# A minibinder on the strand and helix surface of RelE

The binder covers a surface of RelE, the toxin of a bacterial addiction module, formed by the target's N-terminal strand, the helices that follow it and part of a later strand. Hydrophobic side chains lie here among charged and polar ones. Every structure and effect described below comes from computer prediction, not measurement.

Target sequence: MELESTPVFDKDVKRLDRSERKLLQELLEKIQQQPEAGKPMEHHANVFSKRTEHRRVVYQVKQQEGKILLLLYKNRDEAYEELRKMKL

Starting binder, 92 residues: QSKEYKKKIKKLEKKVKKLAKAAKGDEDDFEEEAGMSASELKSMLKKFKGFKNEKELKKELGKMWIKSINANPNQYAKLKYVIKLVLNVFSQ

This is the structural model for those sequences.
């Protein structure tokens, strides 16, 4: 499945230091291999999360398009707030 | 290598030639938007001919993009532009 990203995700990545970017890279490799192994988000169909120590990638699996849309990479509270604003 | 893939690659090459021609008077604007020169983009297209099909190309571009997260910001932007271009052209 192909990976895409939102402007929110791109901005979240820009804020990361080197060690944080390495953790994210490894997490995204796992997501690409097994997209549905993430934790399902209760209020959003086909939306999952997968975490590092302090943050999570929230992503949407678009099966019909063969795509994974990376929505954000934030801590728990910020992730819930941002996801609520998104029109999925 | 599939007939459909060869057709899509030629379509992509044609689009890039148009973009490069349009950029001759505004090469700085092209590089600002794409994160790379027109010649860099043409070089990447040559590499795409080595893949078997569209699925393999998209997979390898995704891998390269994920790796760029830990590389440098310019490579991240370049690959995001290339992926967007490929998806747009191949969907037509």
């Amino acid at each position: 499945m192909e990976l895409e990203s939102t402007p929110v995700f791109d901005k979240d990545v820009k804020r990361l230091d080197r060690s944080e970017r390495k953790l994210l890279q490894e997490l995204l490799e796992k997501i690409q291999q097994q997209p549905e192994a993430g934790k399902p988000m209760e209020h959003h169909a086909n939306v999952f999360s997968k975490r590092t120590e302090h943050r999570r990638v929230v992503y949407q699996v678009k099966q019909q398009e063969g795509k994974i849309l990376l929505l954000l990479y934030k801590n728990r509270d910020e992730a819930y707030e941002e996801l609520r604003k998104m029109k999925l | 290598q599939s007939k459909e893939y060869k057709k899509k690659i030629k379509k992509l090459e044609k689009k890039v030639k148009k973009l490069a021609k349009a950029a001759k008077g505004d090469e700085d604007d092209f590089e600002e938007e794409a994160g790379m020169s027109a010649s860099e983009l043409k070089s990447m297209l040559k590499k795409f001919k080595g893949f078997k099909n569209e699925k393999e190309l998209k997979k390898e571009l995704g891998k390269m993009w994920i790796k760029s997260i830990n590389a440098n910001p310019n490579q991240y932007a370049k690959l995001k532009y290339v992926i967007k271009l490929v998806l747009n052209v191949f969907s037509q």

At the outset, binder helix 4 presents Lys58, Trp65, Ile66, Ile69 and Asn70 to the target, and helix 5 presents Tyr76, Lys80 and Leu87. Each design makes one change to the incumbent, the best design so far, and is compared with it.

## Helices 4 and 5 across the target surface

Changing Leu87 to Tyr leaves a binder that is predicted to be stronger. In helix 5, the leucine rests against target Glu4, whereas the tyrosine lies against Glu2 on the same strand. A ring with a hydroxyl may suit this acidic stretch better than a purely aliphatic group, although no hydrogen bond appears. Tyr87 is carried forward.

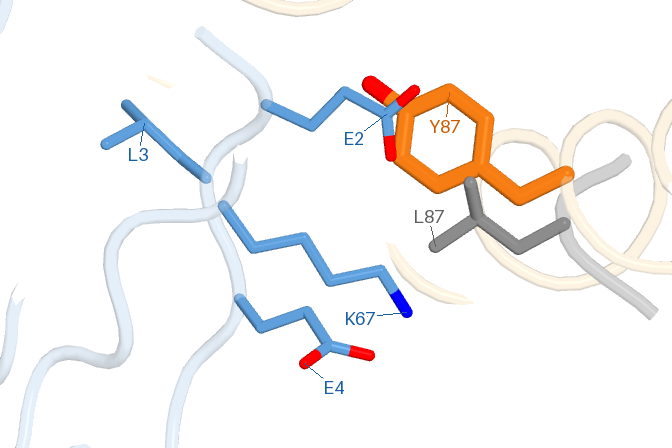
Leu87 to Tyr beside target Glu2, Leu3 and Glu4, with the old side chain gray, the new one orange and target residues blue. These views use one predicted model apiece and draw its polar contacts as dashes; a bond that most other predictions lack is treated as absent in the text.

When Ile69 to Asn is put into helix 4, predicted affinity falls sharply. The isoleucine nestles against target Arg21, Leu24 and Leu28, but with asparagine the model cannot place the binder reliably. The likely cost is an amide that gives up its water to face leucines offering no hydrogen bonds in return.

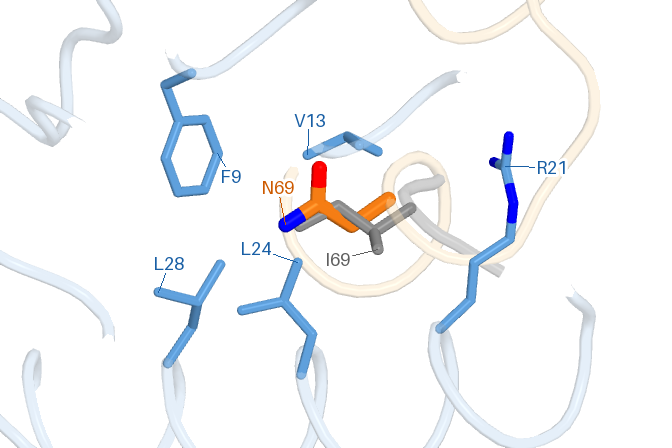
Ile69 to Asn, laid onto the earlier design's pose, with target Arg21, Leu24 and Leu28.

Modelled binding after Tyr76 to Ser is far weaker. This helix 5 tyrosine both leans on target Asp10 and hydrogen bonds to it, and the serine design has no dependable binding mode. Serine keeps a hydroxyl, so the ring's reach and bulk are probably what is missed.

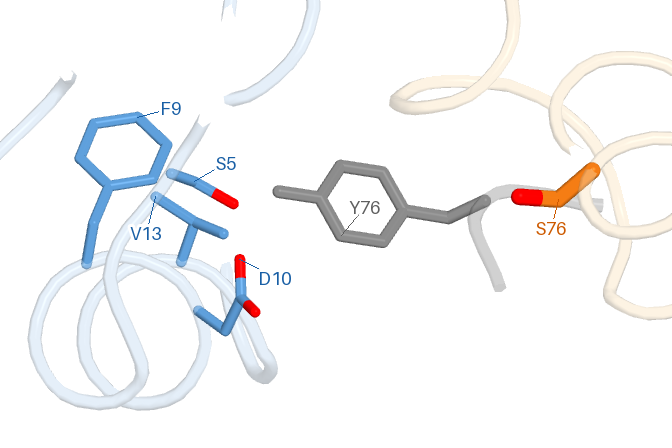
Tyr76 to Ser near target Phe9, Asp10 and Val13.

Trp65 to Phe yields a binder expected to be about equally good. The tryptophan in helix 4 spans target Leu3, Ser5 and Leu70, and the smaller ring keeps both leucines while letting go of Ser5. Elsewhere, binder Ile66 and Lys67 gain backbone hydrogen bonds to target Gln25, and Ile69 reaches target Val13. Against this, binder Lys58 leaves target Glu2, and Lys80 loses a bond to the Ser5 backbone. These shifts may roughly cancel, and the incumbent keeps Trp65.

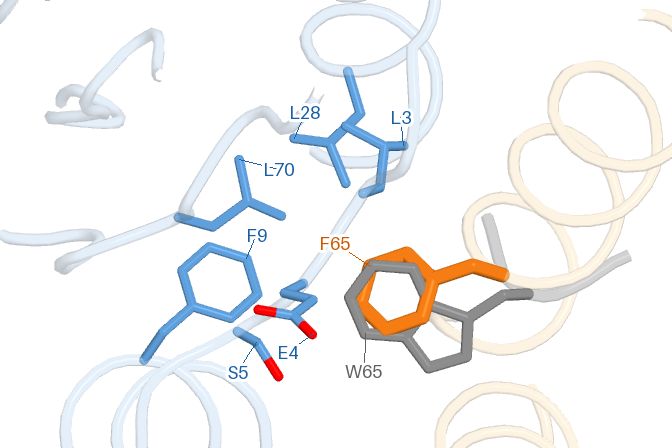
Trp65 to Phe with target Leu3, Ser5 and Leu70.

With Ile69 to Gln in the binder, computed affinity drops steeply. No trustworthy arrangement replaces the isoleucine's fit against target Arg21, Leu24 and Leu28. Glutamine is longer than asparagine yet fares similarly, which suggests that extra reach cannot compensate for polarity in this hydrophobic patch.

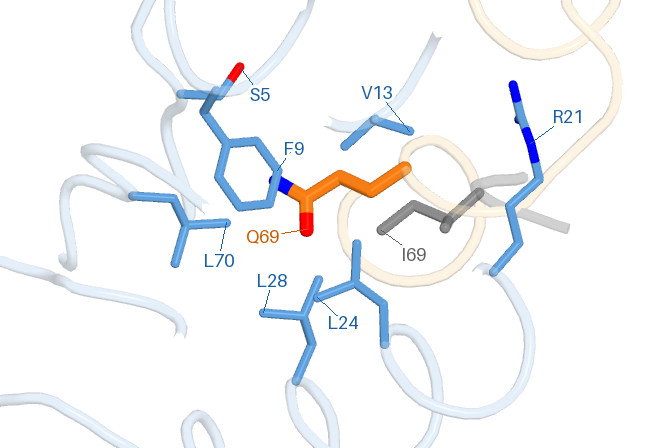
Ile69 to Gln, laid onto the earlier design's pose, near target Arg21, Leu24 and Leu28.

## Helix 4 along the target's Arg18–Gln32 helix

Binding after Ile66 to Val is predicted to be weaker. In the incumbent, Ile66 bridges Leu3 on the target strand and Gln25 and Leu28 on the target helix. Valine, one carbon smaller, keeps the helix contacts but loses Leu3, so it seems too short to span the two.

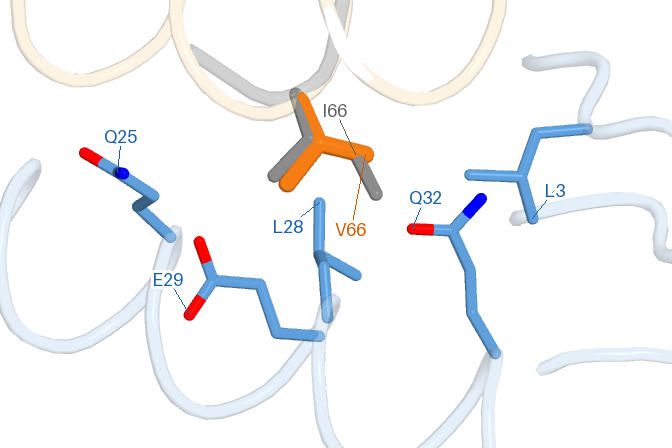
Ile66 to Val with target Leu3, Gln25 and Leu28.

Ile66 to Phe also makes for a weaker binder in the model. The ring retains target Leu3, Gln25 and Leu28, and the residue adds contact with Glu29 and a backbone hydrogen bond to Gln25. Binder Tyr76 gains target Val13, but Lys58 loses its salt bridge to target Glu2, and Trp65 slips off target Ser5. The bulkier group may unsettle its neighbours along the strand, outweighing its own gains.

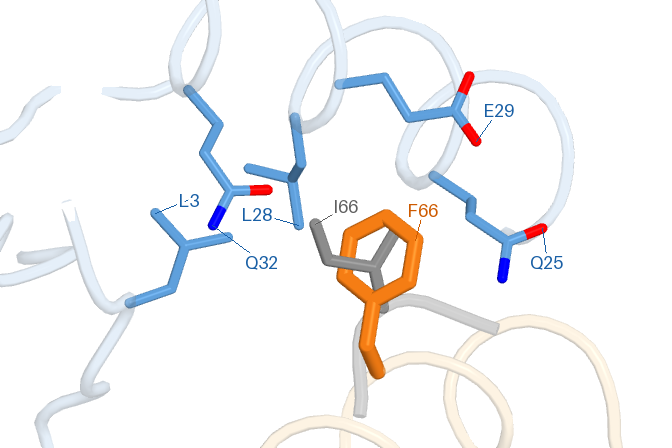
Ile66 to Phe among target Leu3, Gln25, Leu28 and Glu29.

Introducing Ile69 to Pro lowers predicted affinity severely. The contacts with target Arg21, Leu24 and Leu28 give way to an uncertain placement of the whole binder. Proline is nonpolar, but it is short and lacks the backbone NH that a helix needs. Like the two amides, it presumably fails to supply a well-seated hydrophobic group, and it may distort helix 4 too.

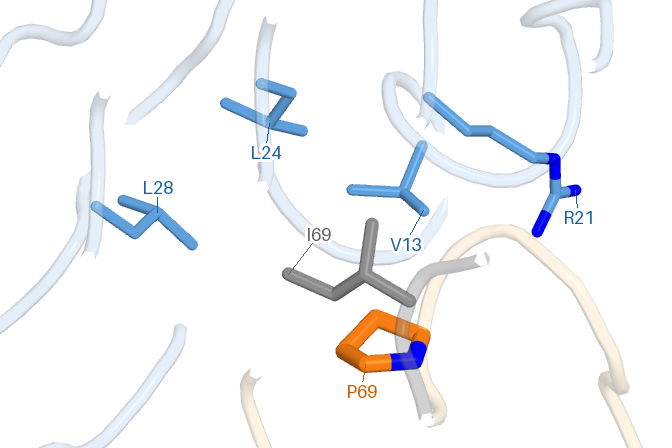
Ile69 to Pro, laid onto the earlier design's pose, with target Val13, Arg21, Leu24 and Leu28.

## Around target Leu3 and Ser5

Computed binding after Lys80 to Arg is stronger. The lysine in helix 5 hydrogen bonds to the side chain and backbone of target Ser5 and forms a salt bridge with Asp10, while the arginine only grazes Ser5. Binder Lys58 also leaves target Glu2, and Tyr76 loses its hydrogen bond to Asp10.

The gains lie in helix 4, where Trp65 bonds to the backbone of target Leu3, Ile66 makes a backbone hydrogen bond to target Gln25, and Ile69 touches Gln25 too. Arginine may let that helix seat better, since its own contacts do not explain the result. Arg80 joins Tyr87 in the incumbent.

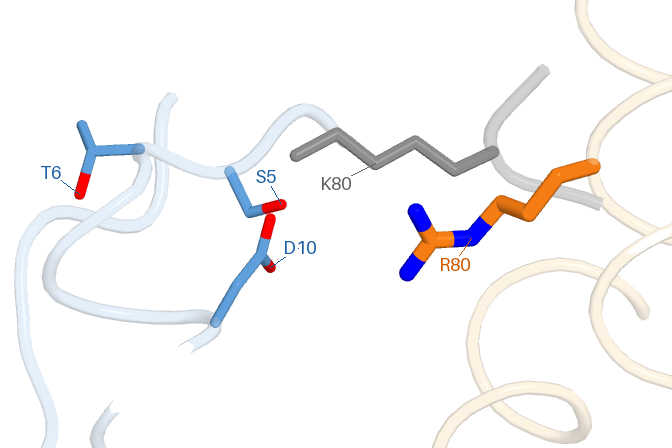
Lys80 to Arg beside target Ser5, Thr6 and Asp10.

Gly62 to Val leaves a binder predicted to be much weaker. This helix 4 glycine only brushes target Leu3 and Gln32, and with valine no convincing complex emerges. The absence of a side chain probably lets the helix approach closely, where a branched group would get in the way.

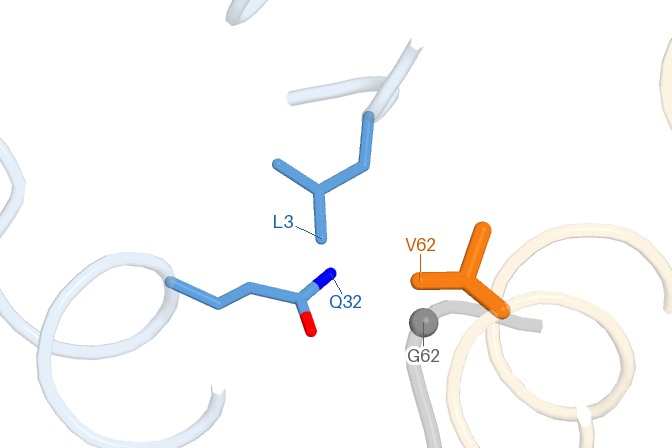
Gly62 to Val with target Leu3 and Gln32.

When the binder takes Ile66 to Leu, its expected affinity falls a long way. Ile66 now touches target Leu3, Gln25, Leu28 and Glu29. Leucine keeps the last two and the backbone bond to Gln25, but no longer nests against Leu3 or Gln25. Binder Trp65 also loses its bond to the Leu3 backbone and its contact with target Glu4 and Ser5. New contacts from binder Asn70 to target Lys22, and from Tyr76 to target Asp10, do not make up for this. The two side chains are isomers, so the position of the branch appears to matter.

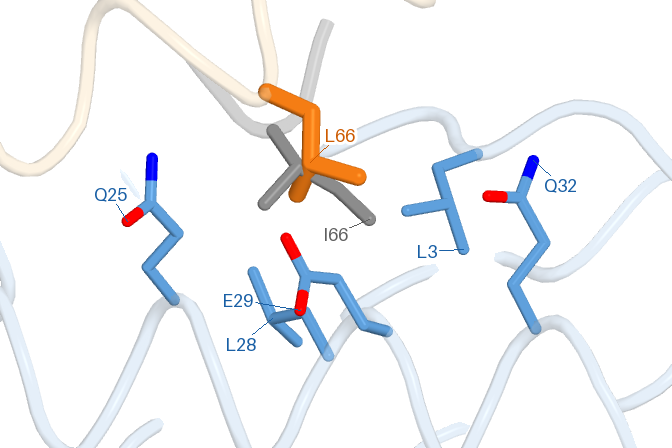
Ile66 to Leu near target Leu3, Gln25, Leu28 and Glu29.

After Trp65 to Met, predicted binding is far weaker. The tryptophan covers target Leu3, Glu4, Ser5 and Leu70 and bonds to the Leu3 backbone, whereas the methionine design finds no settled position. Phenylalanine was tolerated in an earlier incumbent, so a broad, rigid ring seems to provide something that a flexible hydrophobic chain cannot.

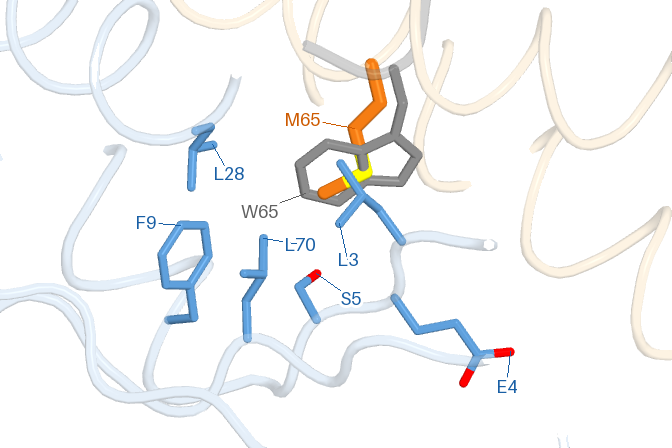
Trp65 to Met with target Leu3, Glu4, Ser5 and Leu70.

Ile66 to His produces a much weaker binder by prediction. The isoleucine's span from target Leu3 to Gln25, Leu28 and Glu29 is replaced by no credible docking. A flat, polar ring is probably a poor match, in both shape and chemistry, for the space between the two leucines.

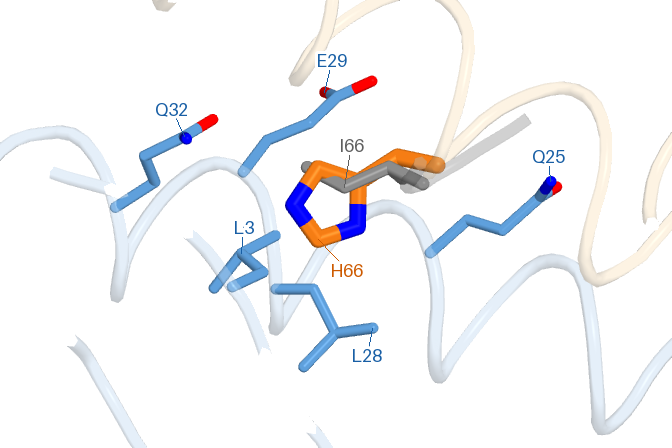
Ile66 to His, laid onto the earlier design's pose, near target Leu3, Gln25 and Leu28.

With Arg80 to Gly in place, modelled affinity falls. The arginine's faint contact with target Ser5 disappears, and glycine makes no lasting contact. Binder Trp65 loses target Glu4 and the Leu3 backbone bond while gaining Leu28, and Ile66 draws back from target Gln25. Binder Lys58 returns to target Glu2, and Tyr76 bonds to Asp10 again. This partly reverses the shift seen with arginine, consistent with an indirect role for position 80. Glycine may also loosen helix 5.

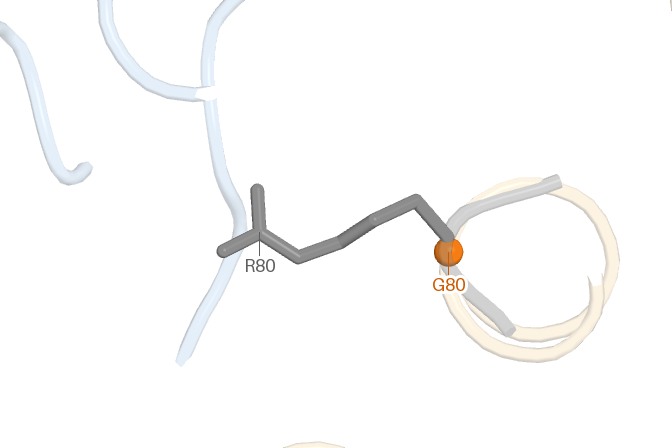
Arg80 to Gly, with the old binder laid onto the new pose and no target residue close enough to be drawn.

## A binder loop and the contact helices

Binding after Met36 to Ile is predicted to be stronger. Neither side chain at this loop position touches the target consistently, so the contacts offer no explanation. An effect on the binder's own fold is possible. Ile36 is carried forward with Arg80 and Tyr87.

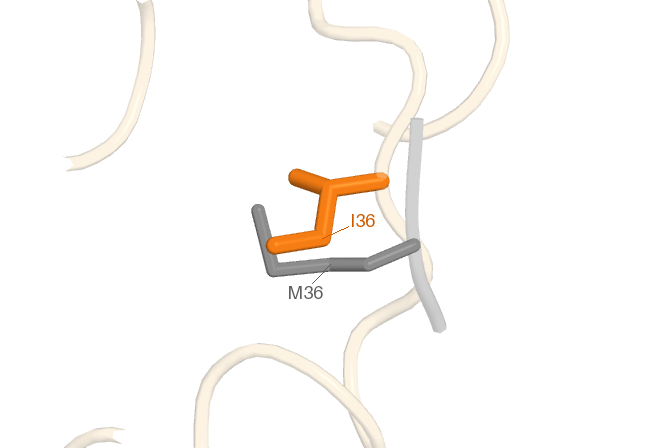
Met36 to Ile, with no target residue close enough to be drawn.

Asn70 to Val leaves the binder far weaker in the computed comparison. The asparagine in helix 4 hydrogen bonds to the backbone of target Arg18 and lies against Arg21, and the valine design cannot be positioned with any certainty. Valine's side chain cannot form that bond, which suggests that this site needs a polar group.

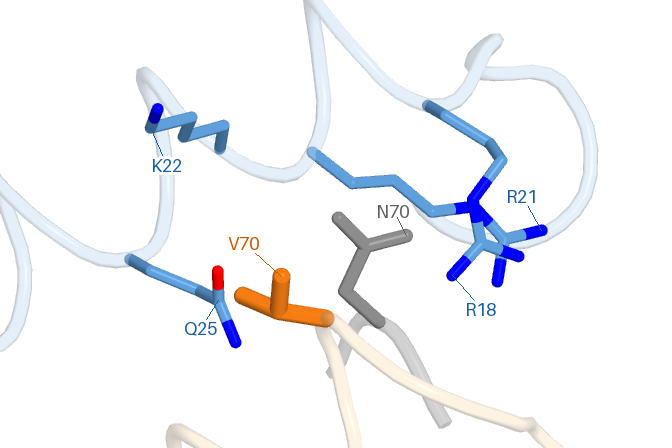
Asn70 to Val, laid onto the earlier design's pose, with target Arg18, Arg21 and Lys22.

When Ile66 to Leu is put into the incumbent that carries Ile36, predicted affinity again falls heavily. Leucine holds target Leu28, Glu29 and the backbone bond to Gln25, but gives up the snug fit against Leu3 and Gln25. Binder Trp65 trades target Glu4, Ser5 and the Leu3 backbone bond for Phe9 and Leu28, while Asn70 gains target Lys22. The recurring losses support the idea that the shape at position 66 helps hold Trp65 against the strand.

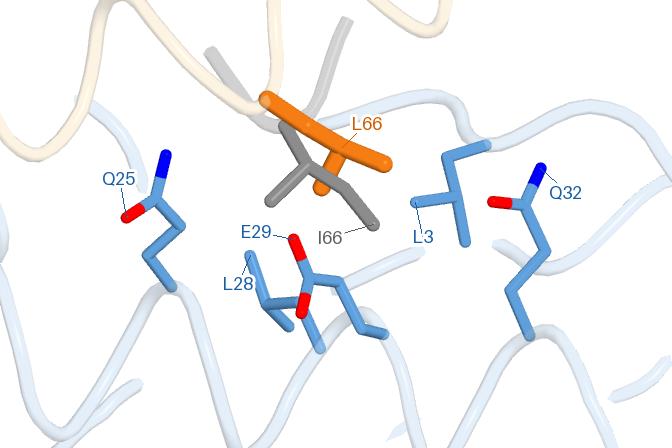
Ile66 to Leu with target Leu3, Gln25, Leu28 and Glu29.

Expected binding after Ile66 to Tyr is much weaker. Where isoleucine fits among target Leu3, Gln25, Leu28 and Glu29, tyrosine leaves the complex without a reliable geometry. Phenylalanine could still dock in an earlier incumbent, at a cost, so the hydroxyl may add unwelcome length and polarity to an already awkward ring.

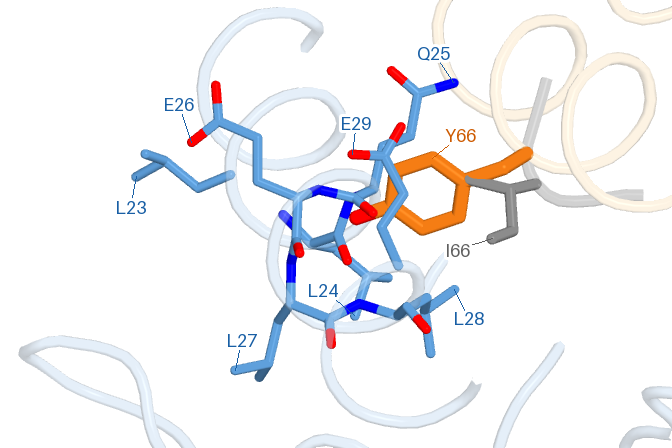
Ile66 to Tyr, laid onto the earlier design's pose, near target Gln25, Leu28 and Glu29.

Tyr87 to Gly gives a binder predicted to be far weaker. The ring that lies against target Glu2 is gone, and the model no longer finds a well-defined complex. The order of tyrosine, leucine and glycine suggests that a large side chain helps here, although glycine may also destabilize helix 5.

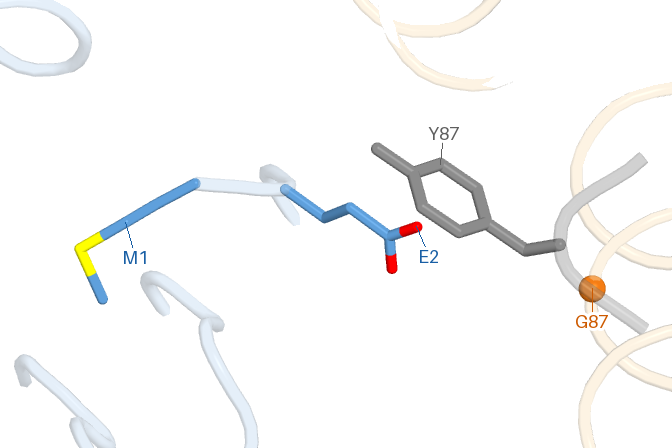
Tyr87 to Gly beside target Met1 and Glu2.

## The complete interface

The best design combines Leu87 to Tyr, Lys80 to Arg and Met36 to Ile. Its interface is modelled with confidence, and it is predicted to bind far better than the starting design.

Final binder: QSKEYKKKIKKLEKKVKKLAKAAKGDEDDFEEEAGISASELKSMLKKFKGFKNEKELKKELGKMWIKSINANPNQYAKLRYVIKLVYNVFSQ

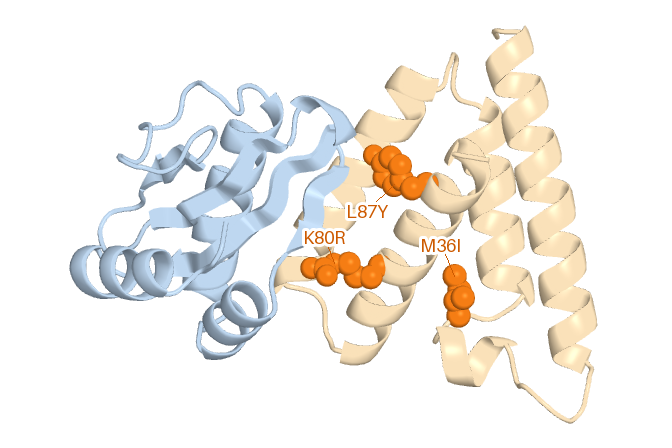
The whole final complex, with the target pale blue, the binder pale orange and side chains that differ from the start as orange spheres.

The predictions favor an interface carried by binder helix 4. Position 65 needs an aromatic ring, tryptophan or possibly phenylalanine, over target Leu3 and Leu70. Position 66 prefers isoleucine, bridging the target's strand and helix, to every alternative tried. Position 69 favors a helix-compatible hydrophobic group, again isoleucine, against target Leu24 and Leu28. On either side, Gly62 appears to provide clearance, and Asn70 supplies a polar link to the backbone of target Arg18.

In helix 5, the predictions favor tyrosine at 87 against target Glu2, tyrosine over serine at 76, and arginine at 80 despite its scant direct contact. Binder Lys84 forms a salt bridge with target Glu4, though its contribution is untested. Away from the interface, isoleucine is preferred to methionine at 36.

The predictions disfavor amides or proline at 69, methionine at 65, valine at 62 or 70, and glycine at 80 or 87. They also caution against judging a change by its own contacts alone, because on this surface a side chain can gain contacts while the design as a whole loses ground.